# Fitting a helical minibinder to an ArsR/SmtB family transcription factor

A phenylalanine on a loop stood apart from the rest of this binding site, which was built mostly from helices rich in hydrophobic side chains. The target was an ArsR/SmtB family transcription factor from Treponema, possibly a single domain of it, and the binder was an 87-residue design that met it with three helices.

Target sequence: MIHKEKMQSAIKNFEECSPLFTALGDKVRQKLILDLADAGFKGINVQNLAAKSLLSRPAISHHLKLLKDAGIVDLTKKGTESFYRLCIVDKLPIFKRLIEDIESIIADMDDEERKFFYRKTSE

Starting binder: GKESSKDLKKLKKILEKFQNPDYFENFLNFLKKVIEILEKHLDEDDEEEEVLKVVEEVFDIVKKFKKEKIEKLKELIDFLEKEEKDD

In silico complex, binder last:
Amino acid sequence: MIHKEKMQSAIKNFEECSPLFTALGDKVRQKLILDLADAGFKGINVQNLAAKSLLSRPAISHHLKLLKDAGIVDLTKKGTESFYRLCIVDKLPIFKRLIEDIESIIADMDDEERKFFYRKTSE
Amino acid sequence: GKESSKDLKKLKKILEKFQNPDYFENFLNFLKKVIEILEKHLDEDDEEEEVLKVVEEVFDIVKKFKKEKIEKLKELIDFLEKEEKDD
């Protein structure tokens, strides 16, 4: 028997991680995440990110919005400047739970499938 | 249809994404690069040390994850879906 609660937990954790996978599927966004990691928890503004990139400021701002909406990047305002920093910590444990859910479902389903095969007869 | 059959289809779609071998390889390479960068900052901030521990833990789990487990789950889901149709 597949445990409905474990299956629903895996689906929920995947849906919560889905924006993370979409955001990380672009090499430009991956590069921006690495630049944010390198800047540390002080963060970095768009002007200094642009200095590290061949992209225009509007293009960088667009990618930062996608990362922020995905929960990977946080925004802090200091006066008139916006500073972006990496905050991936909250999303990575959800991905870990998804993997653990899948492994648990496989373990339960292997046991149920084995019992089902040996008991089942054609009708 | 029935709610449980809908959930099985969603789970199957999720597992199909995890069967892409490039998906895991690319994610592992990305996490490894993040680890390398965060290690440069080890003595600068306690918060960065905690982030590094989380990233390293996820890297280890993903590295140990085997494609074969996903294929077994997919096969079981397909089997159970066939059993539902016979009802």

All structures and outcomes here came from computational prediction, and none was measured in an assay. Each mutant carried one replacement and was compared with the working design, the best one up to that point.

## The ends of the binder and the loop contact

The first mutant changed binder leucine 80, which rested against target Ile2, to glutamate. Predicted affinity was essentially unchanged. Glu80 touched Met1 and Ile2 and hydrogen bonded to their backbone, perhaps making up for the lost hydrophobic surface. The starting design stayed in place.

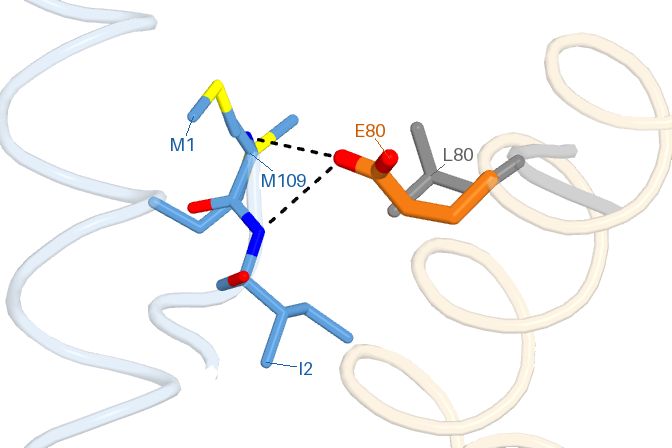
Leucine 80 to glutamate near target Met1, Ile2 and Met109, with the old side chain gray, the new one orange and target residues blue. Dashes in these pictures mark polar contacts in a single prediction; the text counts only contacts that most of the models share.

In the binder's first helix, leucine 11 lay against target Met7 and Ile105. Its replacement with glutamate was predicted to destabilize the complex severely. No reliable pose emerged, but burying a charge between nonpolar side chains would be a plausible cause.

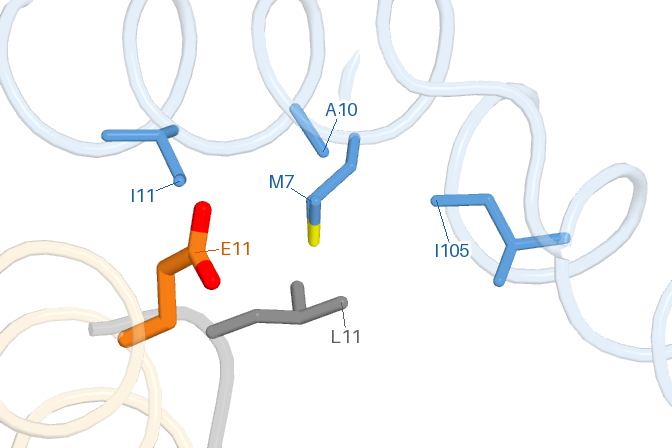
Leucine 11 to glutamate, laid onto the earlier pose, with target Met7, Ala10, Ile11 and Ile105.

One turn along, binder isoleucine 14 touched target Ile11 and Phe14. Shortening it to valine was expected to enhance affinity, and this mutant became the working design. Val14 retained only the Phe14 contact, while binder Phe79 gained contacts with target Ile2 and Met109. The smaller side chain may have let the helices settle differently, though the contacts gave no clear explanation.

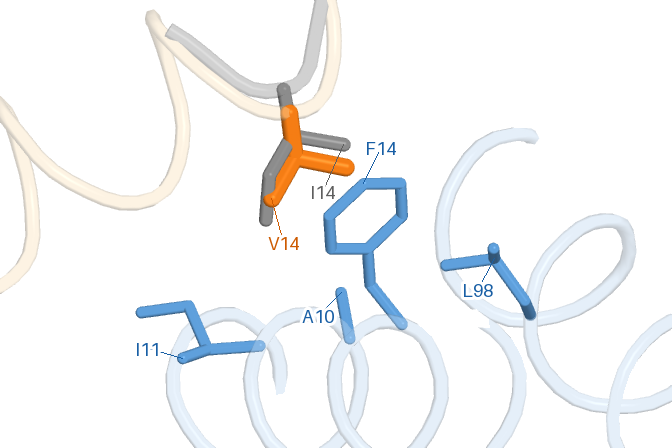
Isoleucine 14 to valine, with target Ala10, Ile11, Phe14 and Leu98.

Binder glutamate 47 leaned on the loop phenylalanine, target Phe41, and formed a salt bridge with target Arg85. Changing it to serine was expected to reduce affinity. Ser47 scarcely reached the ring and had no charge to offer Arg85, so both length and charge may have mattered.

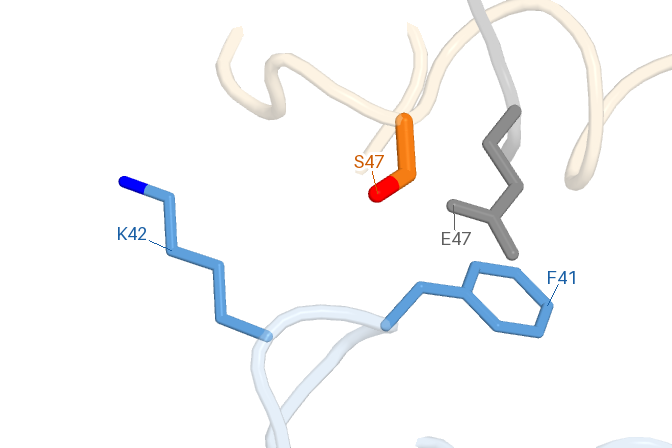
Glutamate 47 to serine near target Phe41 and Lys42, with the old binder laid onto the new pose.

The next mutant took binder valine 14, beside target Phe14, to glutamate. The model predicted a less stable complex. Glu14 still met the ring, but binder Leu11 lost target Ile105 and binder Phe18 lost target Phe95. A carboxylate probably suited this nonpolar neighborhood poorly, and valine was retained.

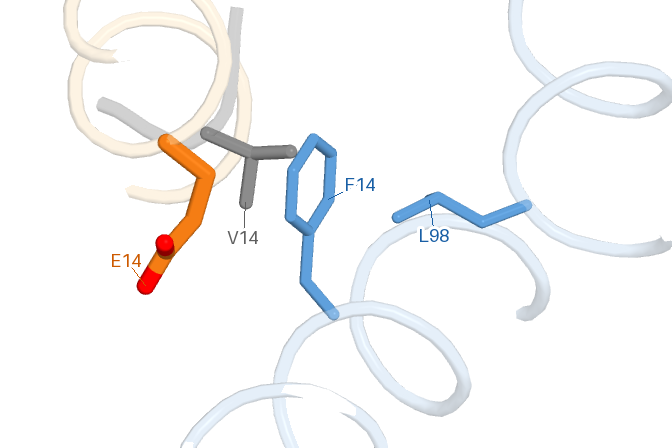
Valine 14 to glutamate, with target Phe14 and Leu98.

## The second helix and the margins

Binder isoleucine 37, which fitted against target Leu34, Ala37 and Asp38, was replaced with phenylalanine. Expected affinity fell. The ring only grazed Asp38, suggesting that it could not occupy the space that the branched side chain had filled.

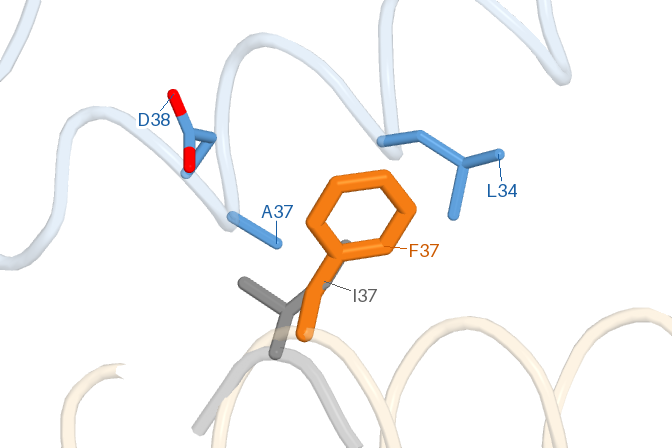
Isoleucine 37 to phenylalanine, with target Leu34, Ala37 and Asp38.

Near the binder's amino terminus, aspartate 7 hydrogen bonded to target Gln8. Changing it to isoleucine made no appreciable difference to predicted stability. Ile7 lay against target Lys4, Met7 and Gln8, apparently an even trade for the hydrogen bond, and it was not adopted.

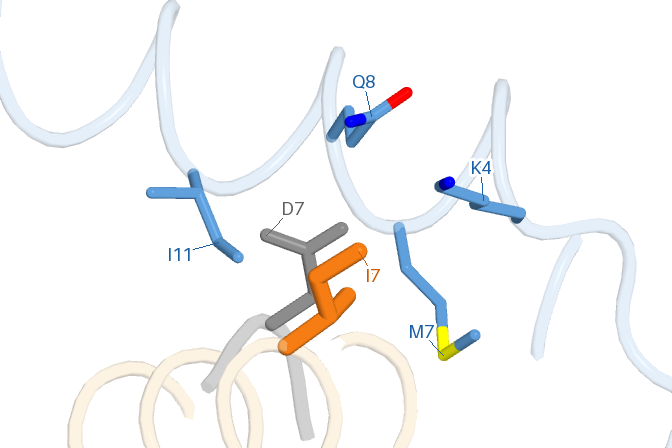
Aspartate 7 to isoleucine, with target Lys4, Met7, Gln8 and Ile11.

In the second helix, binder tyrosine 23 rested on target Phe21. Replacing it with proline was expected to reduce affinity sharply. Pro23 made no lasting contact with the target. The loss of aromatic packing was a likely cause, and proline, which lacks a backbone amide hydrogen, may also have disturbed the helix.

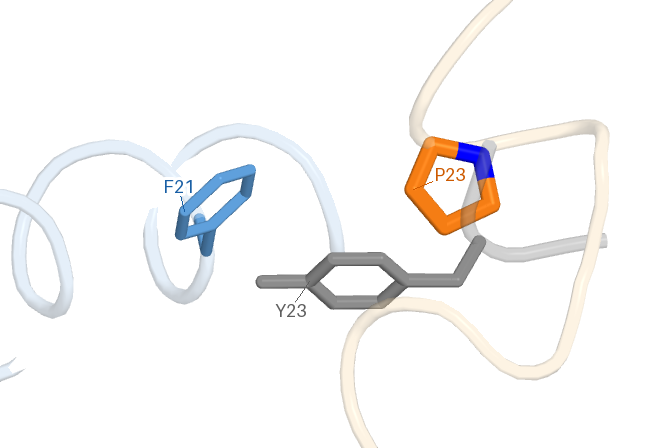
Tyrosine 23 to proline, with target Phe21.

Late in the third helix, binder leucine 76 touched target Ile105 and Met109. With tyrosine in its place, expected affinity stayed about level. Tyr76 kept Met109, gave up Ile105, and reached target Ile2 and the backbone of Met1, where it formed a hydrogen bond. These gains and losses seemed to cancel, and leucine remained.

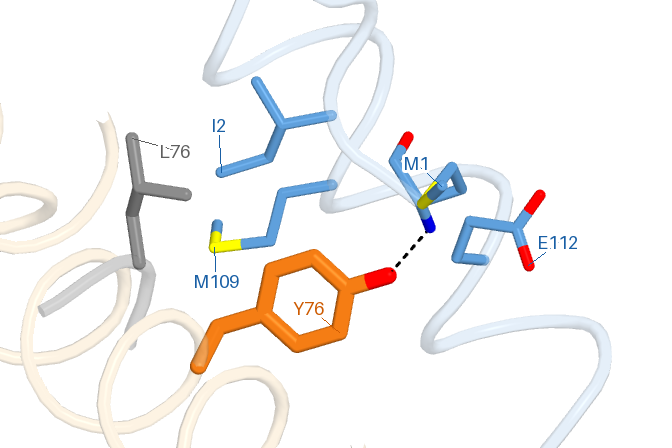
Leucine 76 to tyrosine near target Met1, Ile2, Met109 and Glu112, with the old binder laid onto the new pose.

## The hydrophobic center and its rim

Binder phenylalanine 18 sat among target Phe14, Phe95, Leu98 and Ile102. Its replacement with glutamine was predicted to destabilize the complex. Gln18 touched Phe14 and Phe21 but no longer met the other residues, so a smaller, polar side chain probably left this cluster poorly filled.

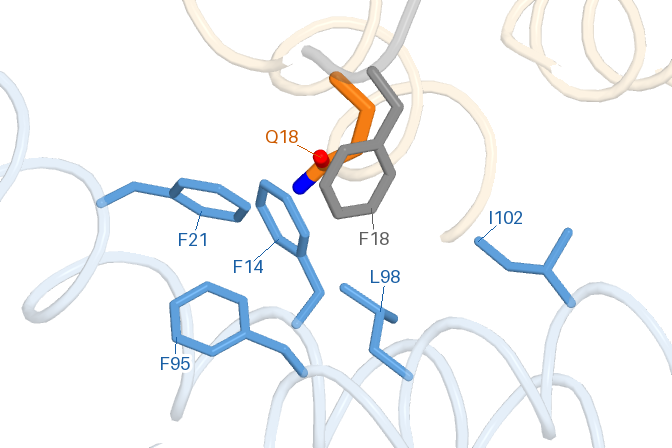
Phenylalanine 18 to glutamine, with target Phe14, Phe21, Phe95, Leu98 and Ile102.

Binder isoleucine 61, in contact with target Lys96 and Ile99, was changed to lysine. This was predicted to stabilize the complex, and the mutant became the working design. Lys61 preserved both contacts, extended to target Glu100 and formed a salt bridge with Glu103. Lysine likely suited this boundary because its hydrocarbon stem could cover nonpolar surface while its charged tip reached an acidic patch.

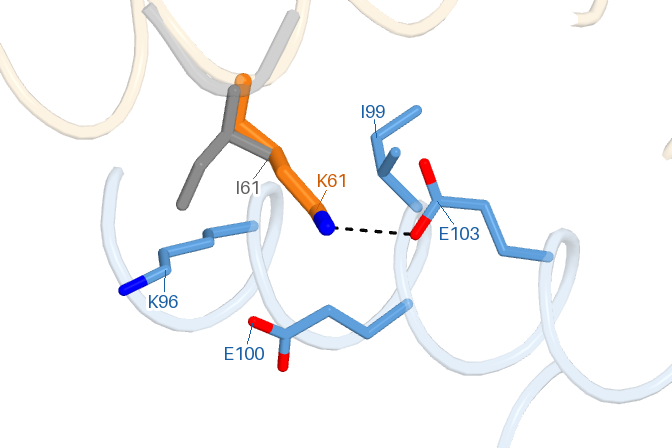
Isoleucine 61 to lysine, with target Lys96, Ile99, Glu100 and Glu103.

Nearby, binder valine 58 touched target Leu92. Enlarging it to isoleucine lowered the expected affinity. Ile58 added a contact with target Lys96, but binder Val55 lost its hold on Leu92, possibly because the extra methyl group crowded the helices apart.

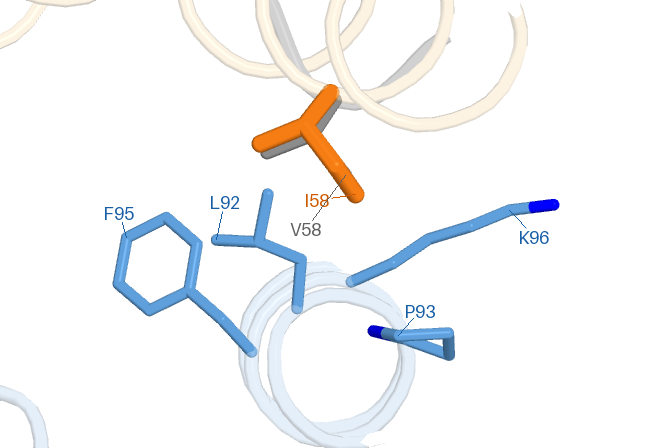
Valine 58 to isoleucine, with target Leu92, Pro93, Phe95 and Lys96.

Another mutant changed binder leucine 11, still against target Met7 and Ile105, to glutamine. A large loss of affinity was predicted. Gln11 kept Met7 but lost Ile105, and the hydrogen bond from binder Asp7 to target Gln8 disappeared. Since glutamine is neutral, charge alone could not explain both results at this position, which appeared to need a hydrophobic side chain.

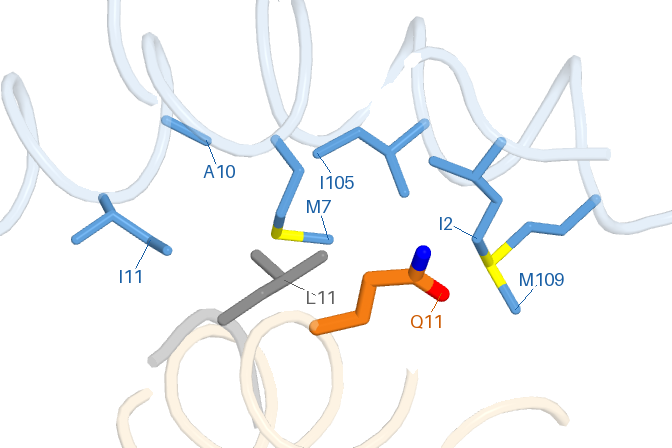
Leucine 11 to glutamine, with target Ile2, Met7, Ala10, Ile11, Ile105 and Met109.

## Side-chain size along the three helices

Binder valine 34 only brushed the target's Leu34. Lengthening it to leucine was expected to enhance affinity, and the replacement joined Val14 and Lys61 in the working design. The two leucines now packed together. Closing that gap probably outweighed the loss of a hydrogen bond between binder Glu48 and the target Phe41 backbone, and of a salt bridge between binder Glu57 and target Lys96.

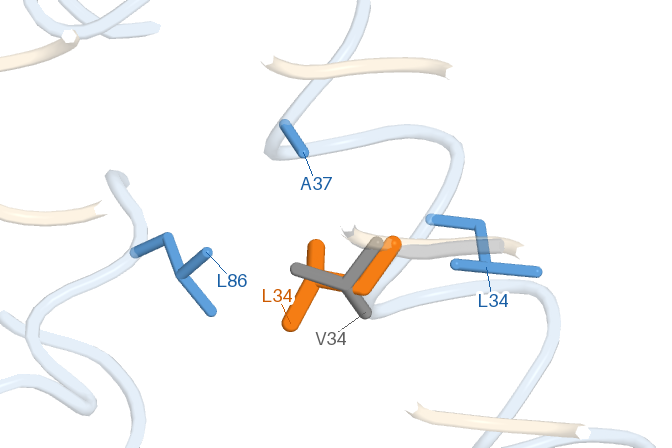
Binder valine 34 to leucine, with target Leu34, Ala37 and Leu86.

Binder aspartate 7, still hydrogen bonded to target Gln8, was next replaced with methionine. The complex was predicted to be less stable. The methionine spread over target Lys4, Met7, Gln8 and Ile11, so added contact was not enough. Isoleucine had given up the same hydrogen bond without a penalty in an earlier working design, and the contacts did not explain the difference.

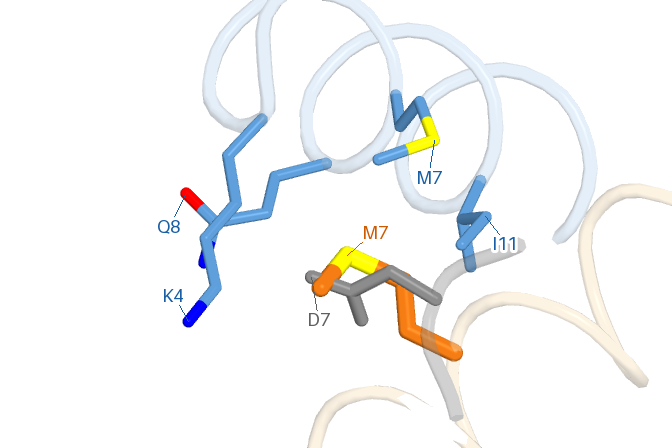
Aspartate 7 to methionine, with target Lys4, Met7, Gln8 and Ile11.

The replacement of valine 58 with isoleucine, beside target Leu92, was then repeated in the binder carrying Leu34. It was expected to reduce affinity. Ile58 touched only Leu92, and the Glu48 hydrogen bond and Glu57 salt bridge returned without rescuing it. The agreement between the two backgrounds suggested that valine fitted this space better, although the contacts revealed no common mechanism.

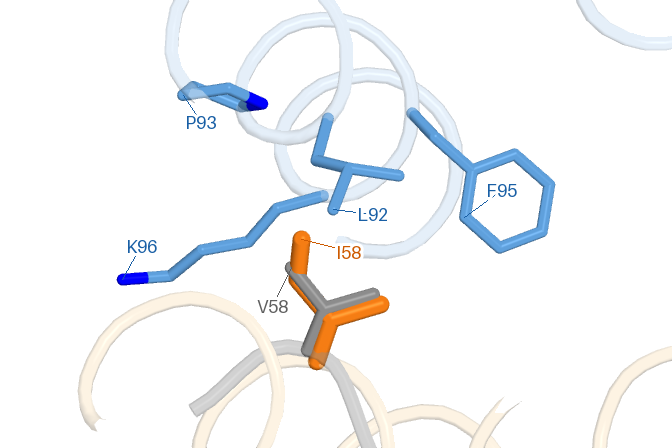
Valine 58 to isoleucine in the Leu34 binder, with target Leu92, Pro93, Phe95 and Lys96.

## What the target asked of a binder

The best design combined isoleucine 14 to valine, isoleucine 61 to lysine and valine 34 to leucine. Its interface was modelled with confidence, and it was predicted to form a far more stable complex than the starting binder.

Final binder: GKESSKDLKKLKKVLEKFQNPDYFENFLNFLKKLIEILEKHLDEDDEEEEVLKVVEEVFDKVKKFKKEKIEKLKELIDFLEKEEKDD

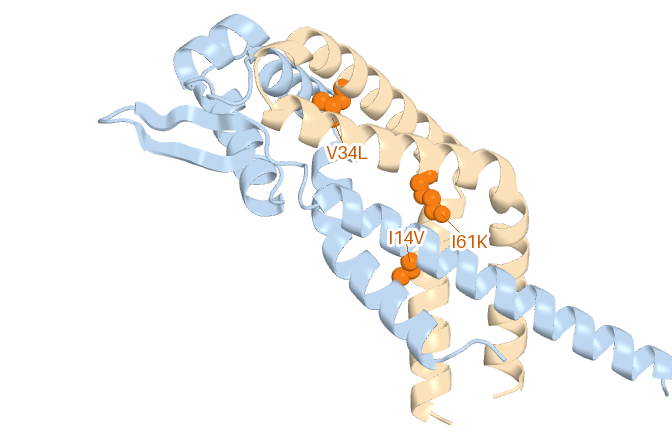
The final complex, with the target pale blue, the binder pale orange and the side chains that differed from the start as orange spheres.

The predictions favored a hydrophobic core of binder residues: Leu11 against target Met7 and Ile105, Phe18 against Phe95, Leu98 and Ile102, and Tyr23 against Phe21. Binder Phe27, Phe30 and Phe65 also lined the modelled interface but were not varied. Around this core, size had to match the space, with valine preferred at binder positions 14 and 58, leucine at 34 and isoleucine at 37.

At the rim, the predictions favored long charged side chains that both packed and paired, with binder Lys61 reaching target Glu103 and binder Glu47 reaching Arg85 beside Phe41. Binder positions 76 and 80 tolerated the replacements tried, and position 7 accepted isoleucine but not methionine. The choices to avoid were polar side chains at 11 and 18, glutamate at 14, proline at 23, serine at 47 and extra bulk at 37 or 58.